Target, a DUF934 domain-containing protein from a Candidatus Competibacteraceae bacterium: MRRIIKSRQLFDDNTHHLGLDDPLPLSPCTVPLARWLDEREQLCKHPTPVGVRLSASDDVKPLLPDLSALTLIALEFERFTDGRSYTQARLLRERYDYTGELRAVGAVLRDQLQFMERCGMDAFELSAHQDAADALKAFEQINIFFQPATAAPAALTRLRQRRSAAHI

Starting design, a 69-residue minibinder: QIELSKEAKKIIKELAKKNKDYFKKLLENGEIYIEKLFQHNGKWYLIYTPKDDEDLDFKIVEVGKAKKQ

This is the structural model for those sequences.
């Protein structure tokens, strides 16, 4: 049992993240994409839910025929600097209309949660030594850097401003 | 399309001075969308996407050090 954040709430979770050869448990689990594709028919018949775990290098397209049947897709962040899992989330939600749980696992940091949620992730397993209850505050306090513009000169920052093209 | 706070803009401006290569050019030309600035282990990281990127190519780069003892 671990505490996770799901839809901005604390949840006790017993999902097992399996490897390629681990026996299937009688509790919720995920398997790597390659295992899902090889064993999909048997996994769909398993009495407890089986989700798919994507590495950052996995292509989501082979999973498309199964999206309506999946209740859990886990996106594994191998490194917190790897942006490919954010891309997977946006594609699954916006292009392919996946509506099940989309869970961030692995190198998941407190300060990334709000952006992960904006990309379509709705469940979060924080990396080791982080408190889920404390990390939940990240959804309430992180806006200190994103406030309405007052009068910042565009020439000094060269940052993407709101859609006003008149300023540079 | 998120506007940055005055304090976030100042931090990014100072960090951009330390990274003159690829990152500075993108910032100055307005060719990126800034998605998130966060700190981890005393370093600042920027999540951004190139403008007009239909593949949603999110990049995370270290943009400076923030250790202030």
């Amino acid at each position: 049992m671990r505490r996770i954040i799901k839809s901005r709430q604390l949840f006790d979770d017993n999902t097992h993240h399996l490897g390629l050869d681990d026996p299937l448990p009688l509790s919720p689990c995920t398997v790597p994409l390659a295992r899902w594709l090889d064993e999909r028919e048997q996994l769909c018949k398993h009495p407890t839910p089986v989700g798919v775990r994507l590495s950052a290098s996995d292509d989501v397209k082979p999973l498309l025929p199964d999206l309506s049947a999946l209740t859990l897709i886990a996106l594994e962040f191998e490194r917190f600097t790897d942006g490919r899992s954010y891309t997977q989330a946006r594609l699954l939600r916006e292009r392919y209309d996946y509506t099940g749980e989309l869970r961030a696992v692995g190198a998941v940091l407190r300060d990334q949660l709000q952006f992960m949620e904006r990309c379509g992730m709705d469940a979060f397993e924080l990396s080791a030594h982080q408190d889920a209850a404390d990390a939940l505050k990240a959804f309430e306090q992180i806006n200190i850097f994103f406030q309405p513009a007052t009068a910042a000169p565009a020439a000094l920052t060269r940052l993407r401003q709101r859609r006003s093209a008149a300023h540079i | 399309q998120i506007e940055l706070s005055k304090e976030a803009k100042k931090i990014i401006k100072e960090l951009a001075k330390k990274n003159k290569d690829y990152f500075k050019k993108l910032l100055e030309n307005g060719e990126i969308y800034i998605e998130k600035l966060f700190q981890h282990n005393g370093k600042w990281y920027l999540i951004y996407t190139p403008k007009d990127d239909e593949d949603l190519d999110f990049k995370i780069v270290e943009v400076g050090k923030a250790k202030k003892q």

The site had a helical face carrying the target's Tyr86, Thr87, Arg90, Phe115 and Arg118, a neighbouring loop with Phe80 and Thr81, and a stretch around Phe145 and Phe146 that ran from loop into strand. The binder met these with its sheet, first helix and loops. Residues numbered 80 and above are the target's, and lower numbers are the binder's. All structures and binding effects here were computed, not observed in experiments.

The predicted effect of the first round's L56G+F58I, judged against the starting design, was neutral. In the binder's loop, Gly56 gave up leucine's contact with Arg90 and its backbone hydrogen bond to Thr87. Ile58 reached fewer residues than phenylalanine, but still lay against Tyr86, Arg90 and Phe115, and its backbone now bonded to Thr87. That may have compensated as the pose shifted. The starting design stayed.

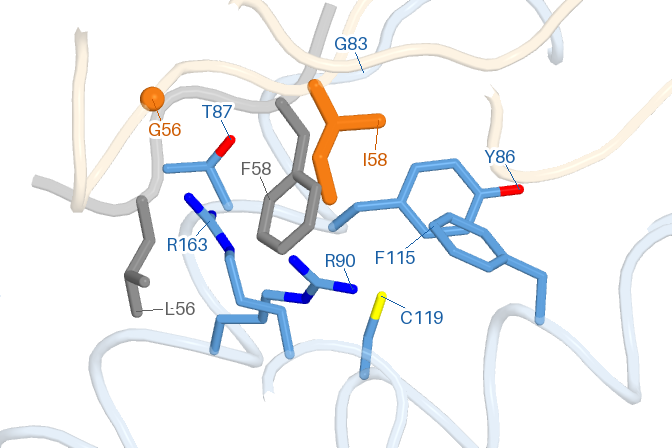
L56G+F58I near the target's Tyr86, Thr87, Arg90 and Phe115, with old side chains in gray, new ones in orange and target residues in blue. Throughout, dashed lines are the polar contacts of just the one model drawn; the text counts only contacts that most of the models share.

When E35L+I47A was introduced, binding was predicted to weaken. Glu35 and Ile47, on the binder's second and third strands, had both rested against Phe115. Alanine offers an aromatic ring much less surface than isoleucine, but the variant could not be placed reliably, so that explanation is a guess. The pair was dropped.

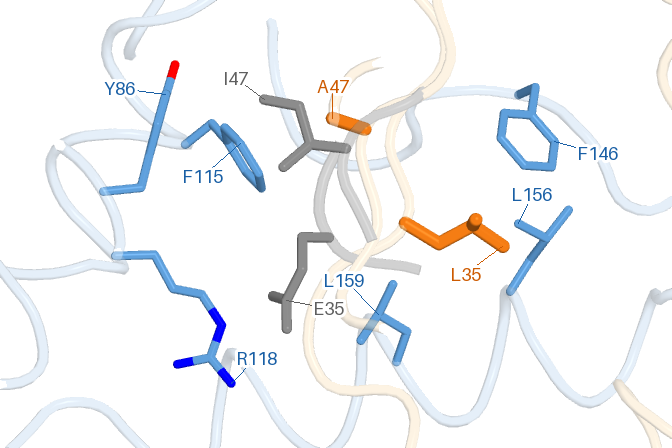
E35L+I47A with the target's Tyr86, Phe115 and Arg118.

The E28L+W44L variant, modelled with the target, was seemingly no different as a binder and was not kept. Glu28 sat in a loop with no lasting target contact, while Trp44 on the third strand had touched Phe145. The variant's position on the target was uncertain, leaving only weak evidence that the large ring was dispensable.

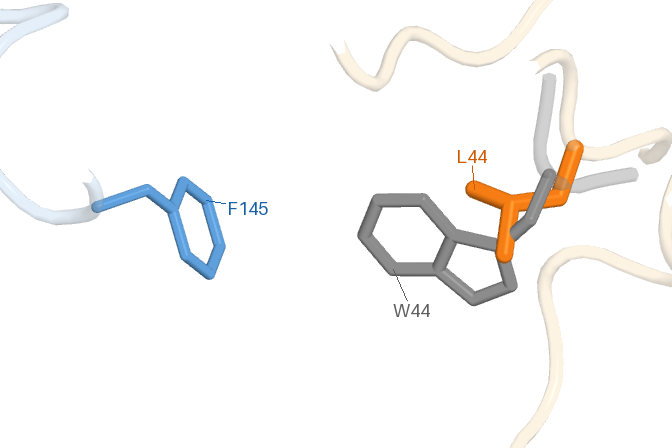
W44L and the target's Phe145, with the variant laid onto the earlier design's pose.

The computed effect of Y33Q+W44M was also neutral, so the starting design remained the best so far. Neither tyrosine nor glutamine at 33, on the second strand, engaged the target steadily. Met44 lost the Phe145 contact, and in the shifted pose Phe38 gained Asp111 while Phe58 left Cys119. Again, tryptophan at 44 looked optional.

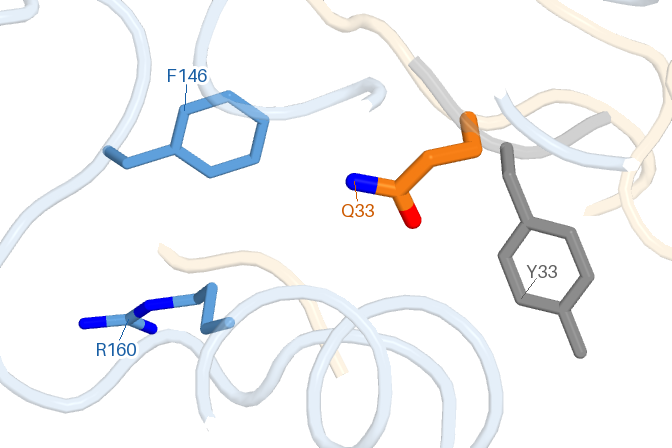
Y33Q beside the target's Phe146 and Arg160.

With L4Y+Y45T in the binder, predicted binding weakened, and the pair was discarded. Leu4 on the first strand had lain against Phe146, and Tyr45 on the third against Phe80 and Thr81. Threonine is much too short to fill a tyrosine's space, and Tyr4 added bulk, but without a dependable model of the complex neither could be blamed.

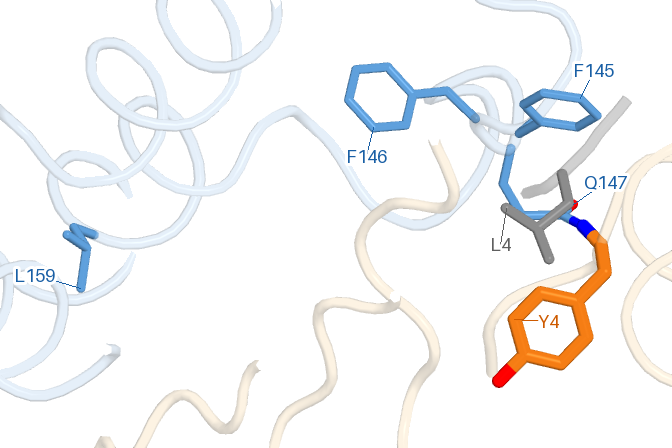
L4Y with the target's Phe145, Phe146 and Gln147.

In round six, the modelled I2E+K36Y variant appeared to be a much stronger binder. Ile2 on the first strand had simply touched Phe146. Glu2 preserved that contact and added a salt bridge to Arg118. On the second strand, Lys36 had touched Phe115, whereas Tyr36 reached Phe115, Ile142 and Phe146 and hydrogen-bonded to the Asp111 backbone. The pose moved, and Phe38 picked up Asp111.

Both changes made chemical sense: an acid met an arginine, and a ring among hydrophobic residues replaced a lysine that may have been repelled by the same arginine. Their separate shares were unknown. This became the best design so far.

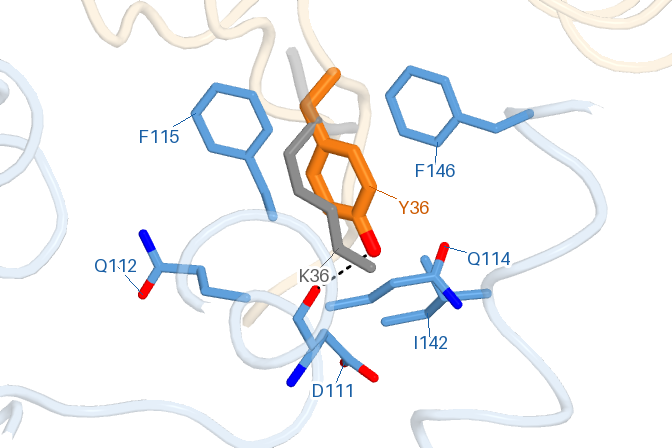
K36Y among the target's Asp111, Phe115, Ile142 and Phe146.

Judged against that design, the predicted effect of I12L+F58E was a large reduction. Position 12 in the first helix stayed clear of the target. Glu58 formed a salt bridge with Arg90 and a hydrogen bond with Thr87, but the pose shifted and Glu2 lost both Arg118 and Phe146. A charge beside Tyr86 and Phe115 may have been a poor substitute for a hydrophobic ring, even with a partner available. Neither change was kept.

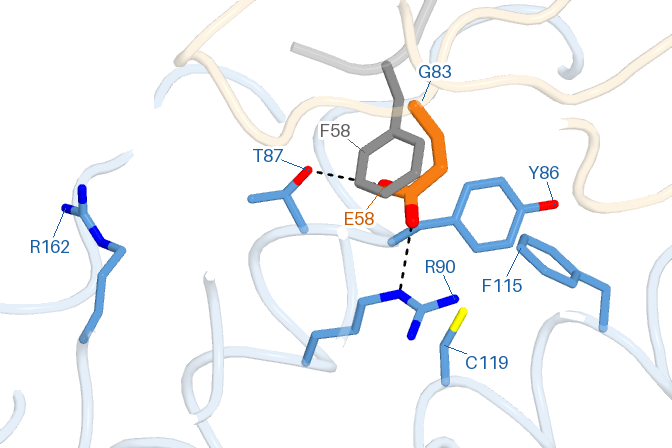
F58E facing the target's Tyr86, Thr87, Arg90 and Phe115.

Introducing I47Y+L56T was predicted to weaken binding sharply, and it too was set aside. Tyr47 retained isoleucine's contacts with Tyr86 and Phe115 and added a hydrogen bond to Gln112, while Thr56 lost Arg90 and only grazed Thr87. As the binder moved, Glu2 and Tyr36 left Phe146, and Ala8 left Phe145. Since glycine had been tolerated at 56 earlier, the extra bulk at 47 was the likelier cause, though it was never tested alone.

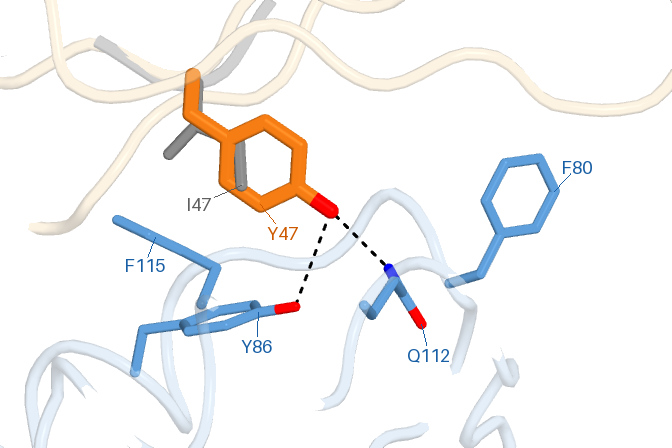
I47Y surrounded by the target's Phe80, Tyr86, Gln112 and Phe115.

The K9I+I60Q variant looked like a far weaker binder in the model and was dropped. Helix position 9 had no stable contact either way. On the fourth strand, Ile60 had covered Thr81 and Tyr86. Gln60 kept Thr81 and bonded to the Phe80 backbone, but left Tyr86. Glu2 also lost Phe146, and Tyr45 lost Thr81. The new hydrogen bond probably did not repay the lost hydrophobic contact.

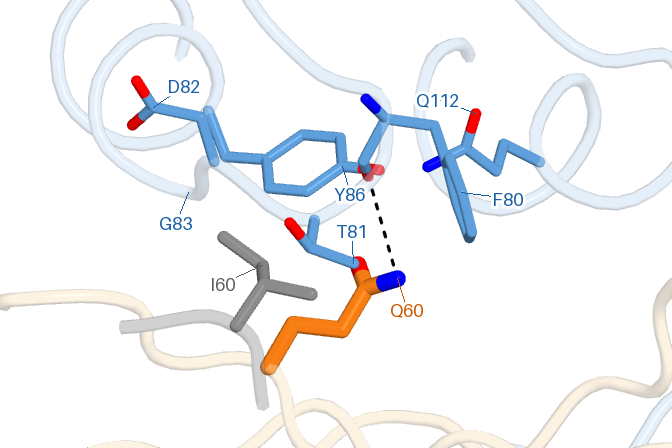
I60Q near the target's Phe80, Thr81 and Tyr86.

The computed effect of E35I+T49V was a large reduction, leaving the best design so far unchanged. Ile35 touched Phe115 as glutamate had, and Val49 on the third strand lost threonine's faint contact with Arg162. These small local differences did not explain the result. More telling, perhaps, was a shift that took Glu2 and Tyr36 off Phe146 and Ala8 off Phe145.

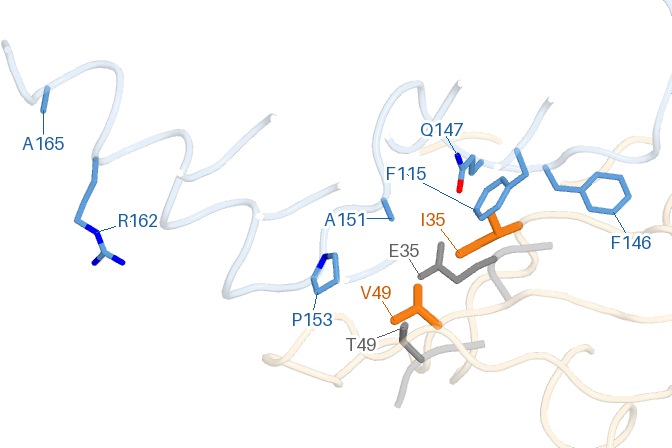
E35I+T49V with the target's Phe115, Phe146 and Arg162.

When F23Y+F58S went in, binding was expected to weaken. Position 23 in the second helix made no steady target contact. Phe58 had spanned Gly83, Tyr86, Thr87, Arg90 and Phe115, but serine reached only Tyr86, and Tyr36 lost its bond to Asp111. Taken with the isoleucine and glutamate variants, this suggested that 58 needed a sizeable hydrophobic side chain. The pair was not kept.

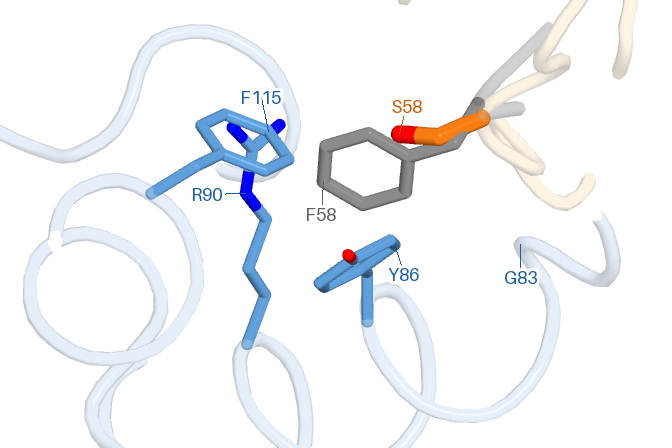
F58S with the target's Gly83, Tyr86, Arg90 and Phe115, with the old binder laid onto the new pose.

Modelled in complex, E7V+L56V was seemingly a weaker binder and was discarded. Helix position 7 only brushed Ile144 with either side chain. Val56 kept the backbone bond to Thr87 but traded Arg90 for Ala155 and Leu159, while Glu2 came away from Arg118 and Phe146. Given the earlier tolerance of glycine, the altered pose seemed a better explanation than a smaller side chain at 56.

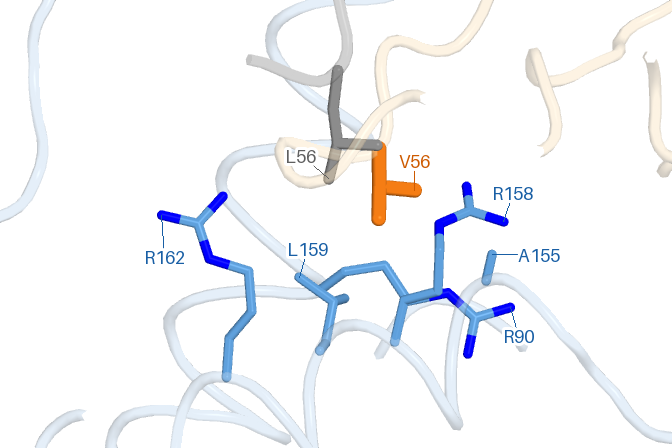
L56V near the target's Arg90, Ala155 and Leu159.

The predicted effect of I34L+E35G was a steep reduction, so it was not carried forward. Leu34 newly reached Phe115 and Arg118, and Gly35 exchanged glutamate's Phe115 contact for a backbone hydrogen bond with Phe146. However, Glu2 lost Arg118 and Phe146, and Ala8 lost Phe145. Glycine tends to destabilize strands, so the new contacts may have reflected a disturbed fit.

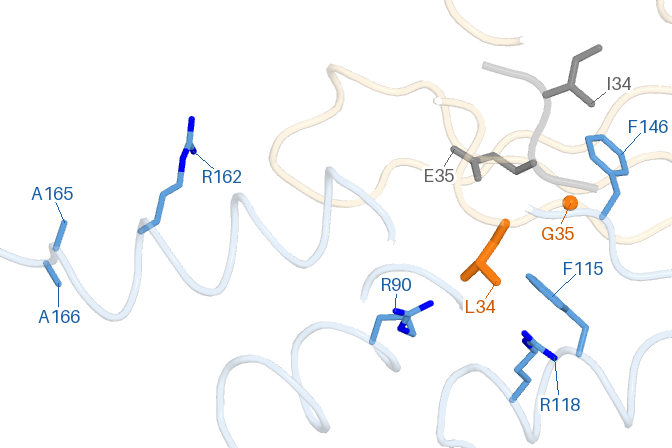
I34L+E35G with the target's Phe115, Arg118 and Phe146.

With L37F+W44Y introduced in round fourteen, binding was predicted to improve. Phe37 on the second strand took over leucine's contact with Phe145, while Tyr44 only skimmed the ring that tryptophan had leaned on. Glu3 gained a hydrogen bond to Gln147, and Tyr36 gained contact with Arg118 and bonded to Asn143 in place of Asp111. A larger residue at 37 and a smaller one at 44 may have seated Phe145 better. The pair became part of the best design so far.

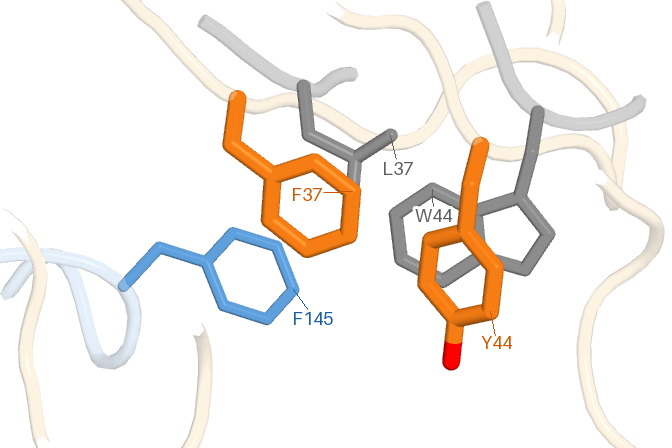
L37F+W44Y around the target's Phe145.

Against this new reference, the modelled E3S+K6M variant appeared to bind more weakly and was dropped. Glu3 on the first strand had hydrogen-bonded to Gln147 and the Thr150 backbone. Ser3 touched Phe146, but of those bonds kept only the backbone pairing with Gln147. Met6 lost lysine's marginal Gln147 contact, and Gln1 no longer paired with Ala149. Glutamate's reach probably helped fasten this end of the binder.

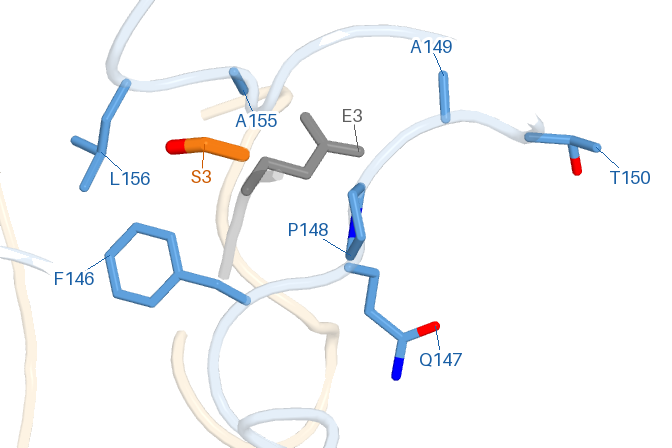
E3S alongside the target's Phe146, Gln147, Ala149 and Thr150.

The computed effect of F38I+D53N was a large reduction, and neither change stayed. On the second strand, Ile38 still touched Phe80 and Asp111 but fell short of Gln112. In the loop, Asn53 lost the backbone bond that aspartate had made with Arg162. Elsewhere, His40 left Leu109 and Ile47 left Tyr86. A less filled space near Phe80, or the loss of an acid near an arginine, could each have contributed.

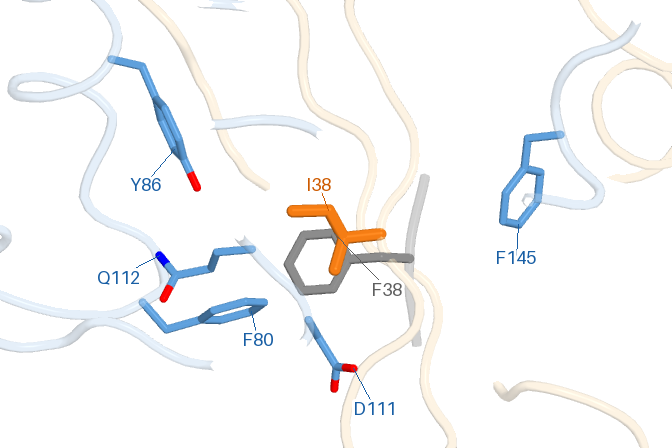
F38I with the target's Phe80, Asp111 and Gln112.

Adding L4F+K51R was predicted to weaken binding, so it was set aside. Loop position 51 remained out of steady contact. Phe4 kept Phe146 and also reached Thr157 and Leu159, and Glu35 gained a salt bridge with Arg160, but Glu2 lost Phe146 and Leu56 lost Leu159. As with tyrosine earlier, a ring at 4 may have crowded a spot that suited leucine.

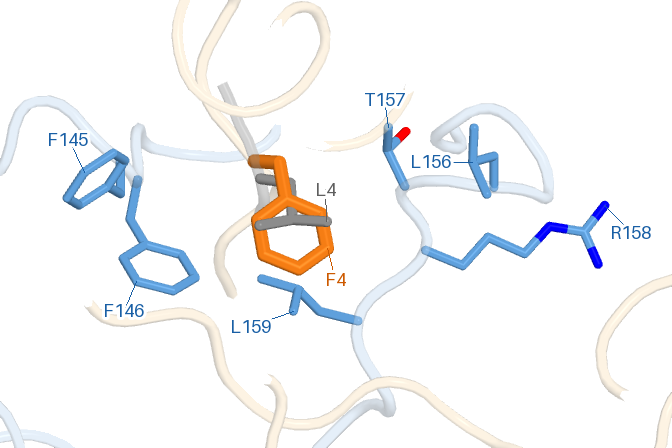
L4F near the target's Phe146, Thr157 and Leu159.

In the model, F37W+H40S was seemingly a much weaker binder, and it was discarded. Trp37 still touched Phe145. Further along the strand, Ser40 kept Phe80 but lost histidine's contact with Leu109 and its hydrogen bond to Asp111. The pose shifted, separating Gln1 from Ala149 and Glu2 from Arg118 and Phe146. Tryptophan may have been too large, serine too small, or both.

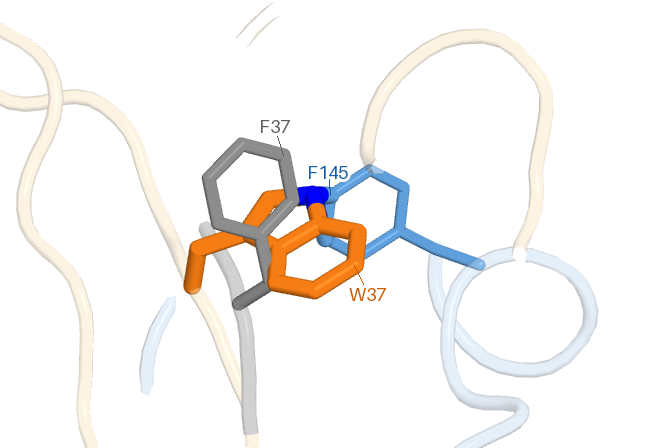
F37W against the target's Phe145.

The predicted effect of E2W+F37M was neutral, so the best design so far stood. Trp2 gave up the salt bridge but lay along Arg118, Phe146 and Gln147, and also reached Pro148. Met37 held the Phe145 contact, which Tyr44 now shared, and Glu35 paired with Arg160, while His40 lost its bond to Asp111. Broader packing may have offset the lost polar contacts, so neither the acid at 2 nor the ring at 37 looked indispensable.

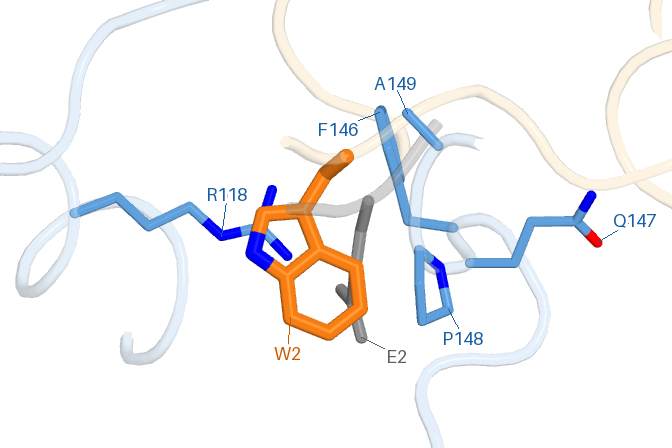
E2W with the target's Arg118, Phe146, Gln147 and Pro148.

The best design overall carried I2E+K36Y+L37F+W44Y. It was predicted to bind far better than the starting design, and its interface was modelled with confidence.

Final design: QEELSKEAKKIIKELAKKNKDYFKKLLENGEIYIEYFFQHNGKYYLIYTPKDDEDLDFKIVEVGKAKKQ

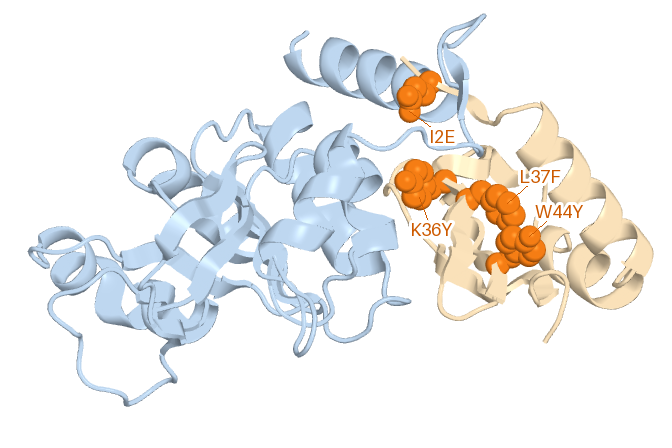
The whole final complex, with the target in pale blue, the binder in pale orange and the side chains that differ from the start as orange spheres.

Changes always came in pairs, so the preferences at single positions are inferences. Around the target's Arg118, Phe145 and Phe146, the predictions favor glutamate at binder position 2 (or tryptophan, alongside Met37), glutamate at 3 for hydrogen bonds, leucine at 4 and tyrosine at 36. They favor phenylalanine at 37 paired with tyrosine at 44, although 44 tolerated several side chains.

Across Phe80, Tyr86 and Phe115, the predictions favor Phe38, His40 and Tyr45, isoleucines at 47 and 60, and a sizeable hydrophobic residue at 58. Glu35 is worth keeping too, since every variant replacing it fared worse.

They disfavor small or polar replacements at 58 and 60, smaller side chains at 38 and 40, rings at 4 and 47, and tryptophan at 37. A new salt bridge or hydrogen bond was often not enough, and many of the variants predicted to bind more weakly had pulled the binder's Glu2 away from the target's Phe146.